Target, a Deinococcus thioesterase: MSETSAPPAAPDRTRMPDLNWSDAHRAQLQMRYSDIDTNHHVNNGRYGEYLENARIQLMHDVGLWGEGERAVLARMEMDYVQEIRWGQALVVESLIEKIGRSSWTVMARILADGMPCAFARTVIVRVNAEHRPEPIPDGVREALRPLMVRG

Starting binder, a 72-residue minibinder: MELELLKEGDFEGFLIEIYAKYPIGAKEPDQYFVALDDKERRRAHNFSFFLDAFEDPEEVFEEAKKLVKELQ

Co-folded model of the target and the binder:
Amino acid sequence: MSETSAPPAAPDRTRMPDLNWSDAHRAQLQMRYSDIDTNHHVNNGRYGEYLENARIQLMHDVGLWGEGERAVLARMEMDYVQEIRWGQALVVESLIEKIGRSSWTVMARILADGMPCAFARTVIVRVNAEHRPEPIPDGVREALRPLMVRG
Amino acid sequence: MELELLKEGDFEGFLIEIYAKYPIGAKEPDQYFVALDDKERRRAHNFSFFLDAFEDPEEVFEEAKKLVKELQ
Repeated sequence: MSETSAPPAAPDRTRMPDLNWSDAHRAQLQMRYSDIDTNHHVNNGRYGEYLENARIQLMHDVGLWGEGERAVLARMEMDYVQEIRWGQALVVESLIEKIGRSSWTVMARILADGMPCAFARTVIVRVNAEHRPEPIPDGVREALRPLMVRG
Repeated sequence: MELELLKEGDFEGFLIEIYAKYPIGAKEPDQYFVALDDKERRRAHNFSFFLDAFEDPEEVFEEAKKLVKELQ
């Protein structure tokens, strides 16, 4: 293990773009007791699960049923801001940062009782039946456009 | 969609978790979902891979170790 010469970076909202979340898609998610480990932390995989289900709901809400499930997660990077506690109401807010040829990038934050707990940048690749990248259809691009980050 | 934990372990300061990913309503998983939790930096990285890319979760875990090294 490499030893860092500096203290761990504090959660820093300024490392994420200063976004206007007022037009974001919002997904309400259910927390289960089993999501909380013995140290009162939500495991990383559970954050990913919340984010994926929020993306699926987003796709359904804009009329793109099935598109959120026909994809592979190329990568997600997430910064923890503050711990999620059992019983808090979870909401994921999402905006679209970029739509590429076969991929799109989602900026999201997880709110617990309205307080930001995590910020994530996720790159998703659309795939065909042979599991290879395929171009994003114009109809999909248009459906997602209202959620694009301005500027 | 649901994740089922298959394997976990520590490697070079990361907690690595390997999950089976089940699409909504599916009885069979379609992908491995890999979660890398960088405990020291309070940062996480996630990836997914189709099931047919690997023989078993142990192979996925070895791939995850390579991903951790790339993040260093």

The site comprised a target strand around Leu73 to Tyr80 and a helix running from Asn44 past Ile56. The binder's fourth strand paired with the target strand through backbone hydrogen bonds, while its other strands and N-terminus lay against the helix. All structures and binding effects described here were predicted by computation, and none was measured.

Step 1 was N46F, in the binder's fourth strand. Asn46 had rested against target Met76 and shared a backbone hydrogen bond with it. The mutant outperformed the starting design in silico and became the running best. Phe46 kept the backbone pairing and extended its contacts to target Gly48 and Met78. The ring probably filled a nonpolar space between the methionines and the helix, where glycine leaves room.

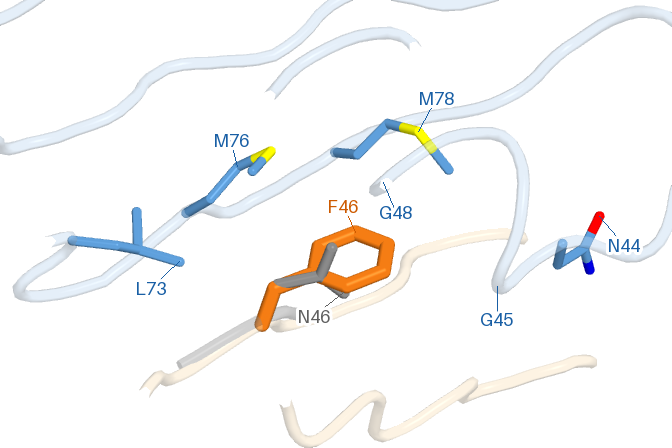
N46F near target Gly48, Met76 and Met78, with the old side chain gray, the new one orange and target residues blue. In every panel, a dashed line is a polar contact in that particular model; the text goes by what most predictions agree on, which may be fewer bonds.

Step 2 combined E2K, F33Y and S48T. Binder Glu2 had grazed target Arg32 and Glu49, Phe33 had lain against target Gly48, Glu52 and Leu73, and Ser48 had brushed Leu73. Predicted affinity was lower than for the running best. Thr48 hydrogen-bonded to the target Leu73 backbone, but Lys2 and Tyr33 made only glancing contacts. The added hydroxyl may have unseated the ring, although no mutation was tested alone.

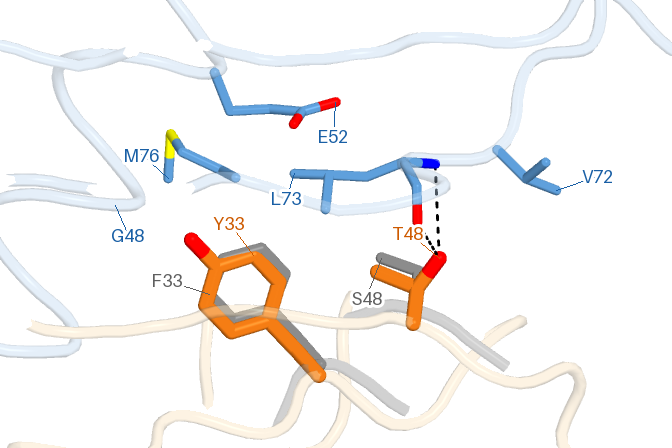
F33Y and S48T beside target Gly48, Glu52 and Leu73.

Step 3 introduced Y19Q, R43H and A44L. Binder Tyr19 had covered target Gly45, Arg43 had touched target Glu77 and formed a salt bridge with Asp79, and Ala44 had paired with the target Met78 backbone. The variant was a poorer predicted binder. His43 hydrogen-bonded to both acids and Leu44 reached target Met78 and Tyr80, while Gln19 hardly met the helix. Losing the salt bridge and the aromatic cover may have outweighed these gains.

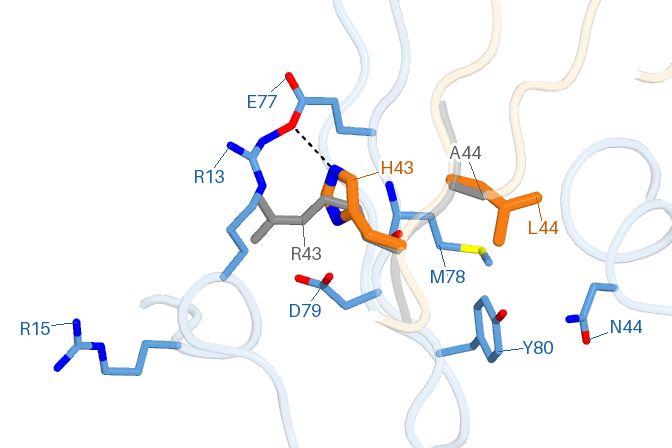
R43H and A44L with target Glu77, Met78, Asp79 and Tyr80.

Step 4 tested R43E alone, reversing the binder charge that sat by target Glu77 and Asp79 and close to target Arg15. The mutation was predicted to be severely damaging. The complex could not be modelled reliably, so no new contacts could be assigned. Repulsion from the two acids probably overwhelmed any benefit of a negative charge near Arg15.

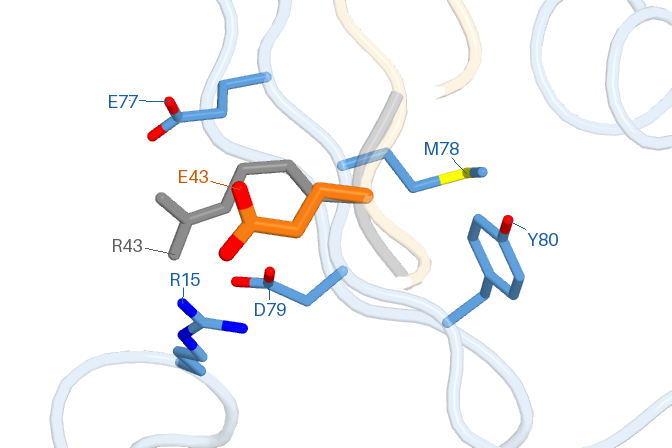
R43E, laid onto the earlier design's pose, near target Arg15, Glu77 and Asp79.

Step 5 made F33H, K39R and F46Y. Binder Phe33 and Phe46 had both contacted target Gly48, with Phe33 also on Glu52 and Leu73 and Phe46 on Met76 and Met78. Binder Lys39 had skimmed target Tyr80. This design was expected to be a much weaker binder. His33 only brushed target Leu73, Tyr46 kept the methionines but lost Gly48, and Arg39 found no lasting partner. More polar rings seemed ill suited to this patch, though their effects could not be separated.

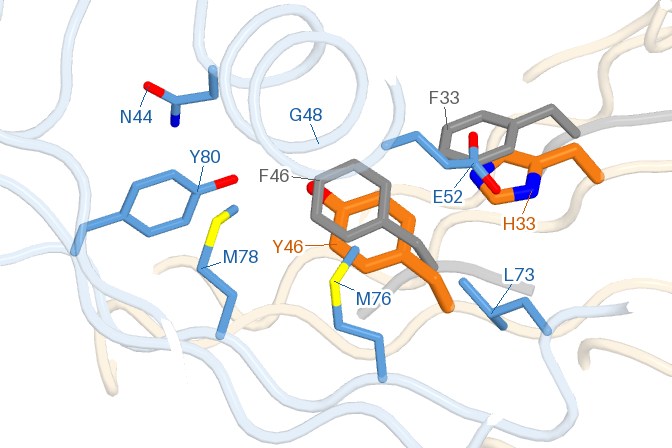
F46Y and F33H around target Gly48, Leu73, Met76 and Met78.

In step 6 the mutations were Y19K, D37L and A44L. Binder Tyr19 had rested on target Gly45, Asp37 had hydrogen-bonded to target Asn44 and Tyr80, and Ala44 had paired with target Met78. Predicted affinity was far lower, and the binder's placement was too uncertain to read contacts from. Leucine cannot make aspartate's side-chain hydrogen bonds, which offered one possible explanation among the three changes.

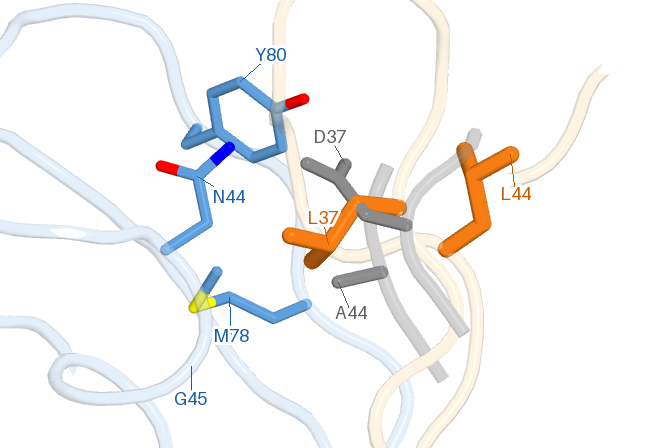
D37L and A44L, laid onto the earlier design's pose, near target Asn44, Met78 and Tyr80.

Step 7 brought together E2D, D38G and R42H. Binder Glu2 had lightly touched target Arg32 and Glu49, and Asp38 target Tyr80. Binder Arg42 had lain along target Tyr80 and Val81, hydrogen-bonding to their backbones. The variant underperformed in silico. His42 kept the strand pairing and met target Arg13 but lost the other contacts, and Gly38 made no stable contact. Asp2 bridged to target Arg32 while sitting near the like-charged Glu49. Arginine's lost reach, or a strand loosened by glycine, could have been responsible.

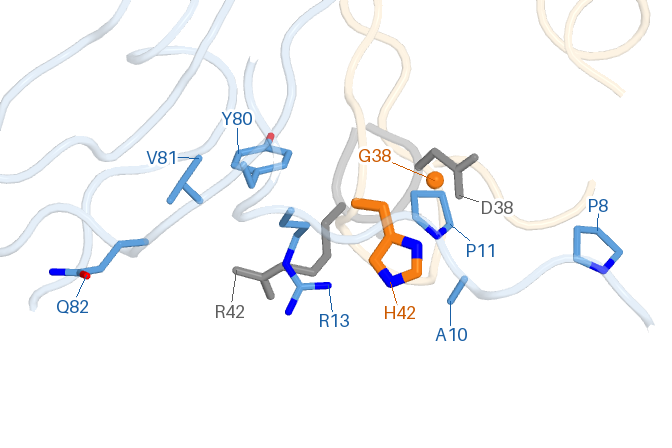
R42H and D38G near target Arg13, Tyr80 and Val81.

Step 8 comprised K21N, Q31H and R41N. Binder Lys21 had formed a salt bridge with target Glu52, Gln31 had lacked a consistent partner, and the Arg41 backbone had hydrogen-bonded to target Arg15. The result was a poorer predicted binder. Asn41 preserved the backbone bond, while neither Asn21 nor His31 engaged the target. The missing salt bridge was a plausible cause, though binder Asp37 also lost its hydrogen bond to target Tyr80.

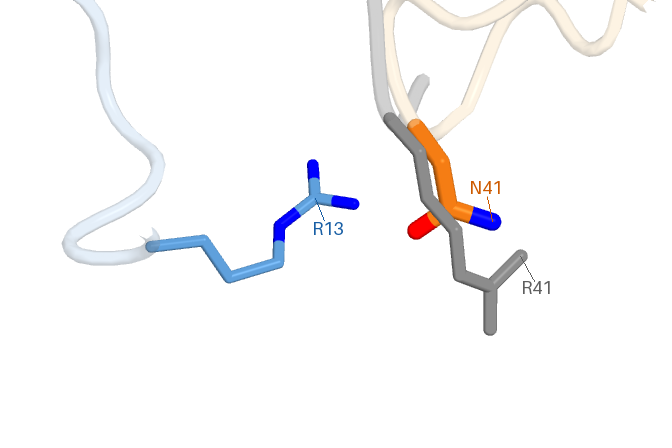
R41N with target Arg13.

Step 9 applied L3V, K39R and R43W. Binder Leu3 had leaned on target Glu49 and made backbone hydrogen bonds to it and Arg46. Binder Lys39 had grazed target Tyr80, and Arg43 had bridged to target Asp79. The set was predicted to be strongly damaging. Val3 still touched Glu49 but lacked those hydrogen bonds, Arg39 brushed target Asn44, and Trp43 only skimmed the target strand. A neutral ring was probably a poor substitute for a positive charge over this acidic surface.

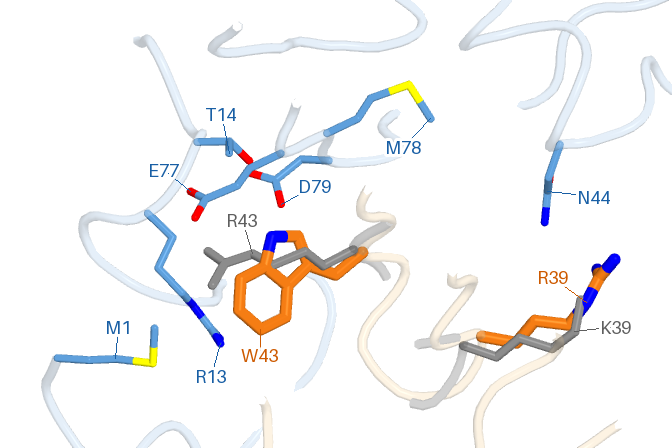
R43W and K39R near target Asn44, Glu77 and Asp79.

Step 10 joined A35M, E40K and H45Y. Binder Ala35 had scarcely reached target Gly45, Glu40 had made no regular contact, and His45 had lain against target Glu77. Predicted affinity was higher, and all three mutations were carried into the new running best. Met35 settled against target Asn44 and Gly45, Tyr45 stayed on Glu77, and Lys40 remained unengaged. Binder Ser48 also regained its backbone pairing with target Leu73. Methionine plausibly filled a gap that alanine had left at the helix, but the gain belonged to the set.

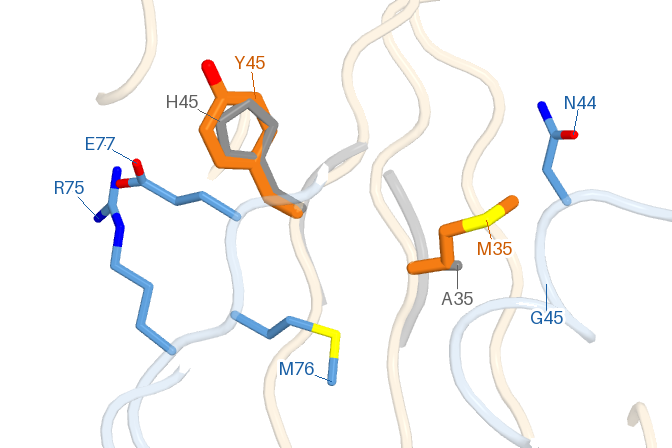
H45Y and A35M with target Asn44, Gly45 and Glu77.

Step 11 was L51I, at a binder loop residue with no persistent target contact. The mutation was predicted to be tolerated, with little change, and was not kept. Ile51 likewise stayed clear of the target, which probably explained why the swap mattered so little.

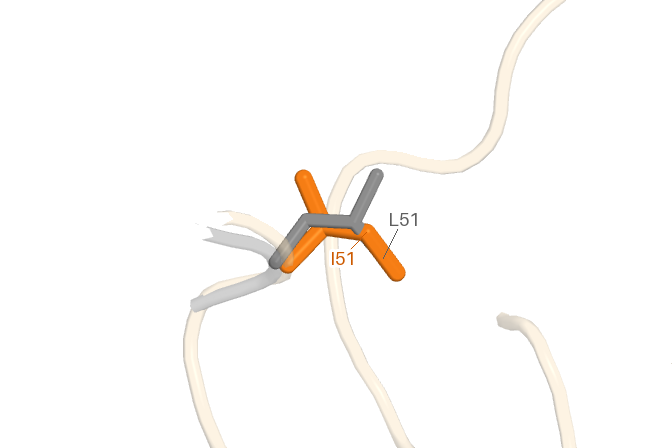
L51I, with no target residue close enough to be drawn.

Step 12 lengthened the neighboring loop residue with D52E. Binder Asp52 had just reached target His131. Predicted affinity was about the same, and the running best stood. Glu52 of the binder formed a hydrogen bond to His131, but such a bond at the rim may do little more than replace one to water.

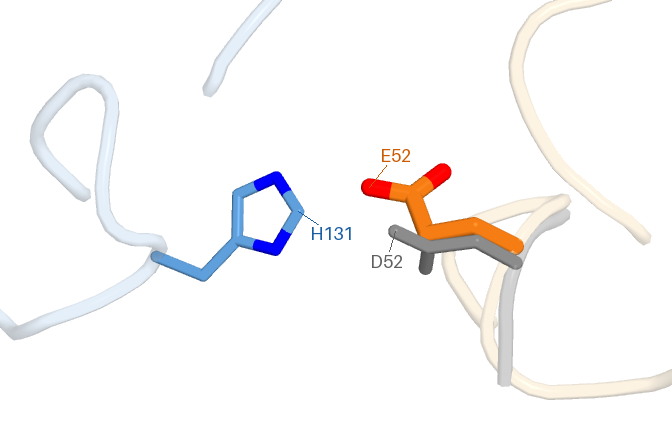
D52E beside target His131.

Step 13 consisted of M1H, D37L and R43K. Binder Met1 had spread across target Glu49, Glu52, Asn53 and Ile56, Asp37 had hydrogen-bonded to target Asn44 and Tyr80, and Arg43 had bridged to target Asp79. The variant underperformed by a wide margin in silico. His1 retained only Ile56 and a backbone bond to Asn53, Leu37 touched Asn44 without hydrogen bonding, and Lys43 bridged to target Glu77 instead. Any of these could have contributed, and keeping the positive charge did not protect the design.

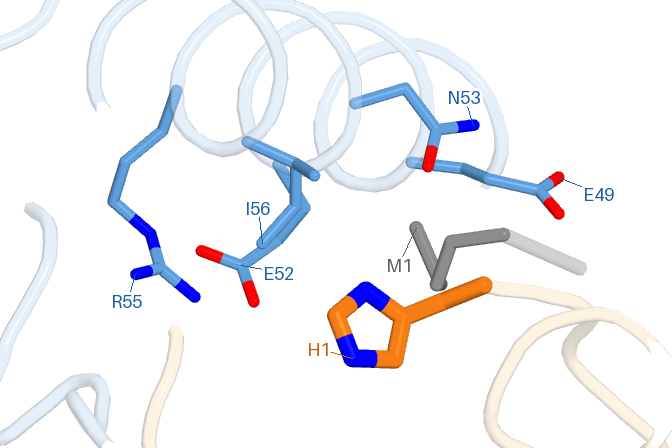
M1H against target Glu49, Glu52, Asn53 and Ile56.

Step 14 tried F46V, F50W and L71Y. Binder Phe46 had contacted target Gly48, Met76 and Met78, and Phe50 target Val72, Val127 and His131. Leu71, in the binder's helix, had grazed target Arg75. The design was expected to be a weaker binder. Val46 touched target Leu73 and Met76 but no longer Gly48 or Met78, Trp50 lost Val127, and Tyr71 had no stable partner. Valine was probably too short for the space, although tryptophan may also have fitted less well.

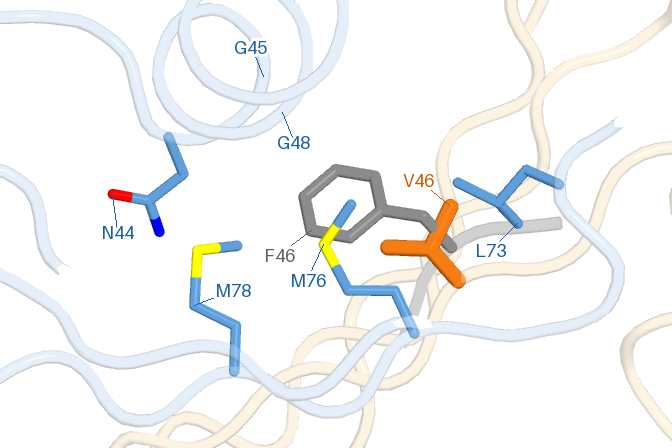
F46V among target Gly48, Leu73, Met76 and Met78.

Step 15 was A44R, at a binder residue that had simply paired with the target Met78 backbone. The mutant was a much poorer predicted binder. Arg44 nevertheless kept that pairing, hydrogen-bonded to target Asn44 and pressed against Tyr47, Met78 and Tyr80. Meanwhile binder Asp37 lost its bond to target Asn44, and Met35 its contact with target Gly45. The long, charged side chain seemed to crowd its neighbors, and partly burying it may have added a cost.

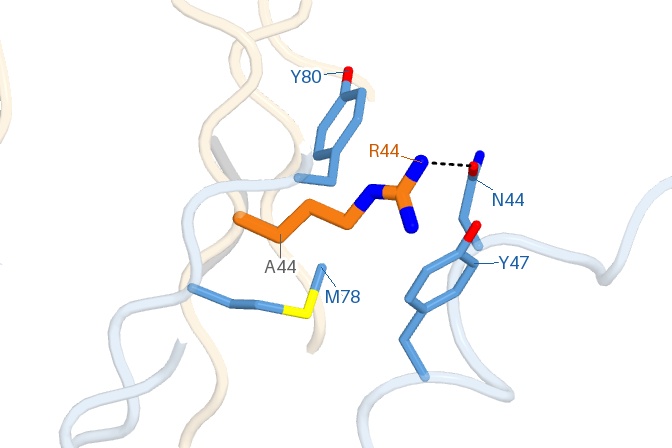
A44R with target Asn44, Tyr47, Met78 and Tyr80.

Step 16 combined F33L, F47D and D52T. Binder Phe33 had covered target Gly48, Glu52 and Leu73, Phe47 had rested on target Arg75, and Asp52 had brushed target His131. Predicted affinity was far lower. Asp47 formed a salt bridge with Arg75, but Leu33 only grazed Leu73, Thr52 lost touch, and binder Ser48 lost its strand pairing. The bridge apparently could not offset the removal of two rings, and aspartate's poor fit to strands may have contributed.

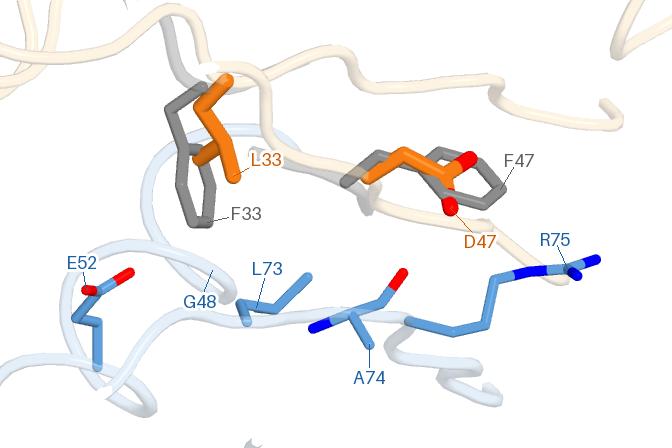
F47D and F33L near target Gly48, Leu73 and Arg75.

The best design overall came from step 10 and carried A35M, E40K, H45Y and N46F. It had a confidently modelled interface and was expected to be a much stronger binder than the starting design.

Final sequence: MELELLKEGDFEGFLIEIYAKYPIGAKEPDQYFVMLDDKKRRRAYFFSFFLDAFEDPEEVFEEAKKLVKELQ

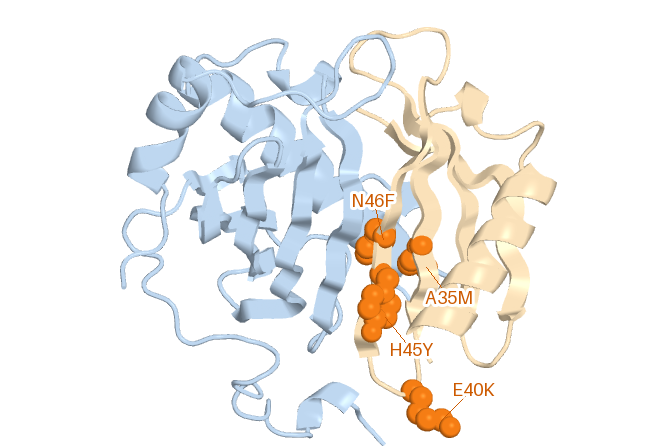
The final complex, with the target pale blue, the binder pale orange and side chains that differ from the start as orange spheres.

The predictions favored a binder strand paired through positions 42, 44, 46 and 48 with target Tyr80, Met78, Met76 and Leu73. Single mutations gave the clearest guidance: phenylalanine at binder position 46 to span target Gly48 and the methionines, arginine rather than an acid at 43 facing target Asp79, and small alanine rather than arginine at 44.

Evidence from combined mutations was less direct. It favored binder Phe33 over target Gly48 and Leu73, Met35 and Tyr19 over target Gly45, and Met1 and Leu3 along the target helix. It also supported aromatic rings at binder positions 45, 47 and 50, Asp37 for hydrogen bonds to target Asn44 and Tyr80, Arg42 along Tyr80, and Lys21 opposite target Glu52. Conservative changes at binder positions 51 and 52 made little difference. The predictions argued against shrinking the rings at 33 and 46 or making them more polar, and against adding contacts at the expense of existing packing and hydrogen bonds.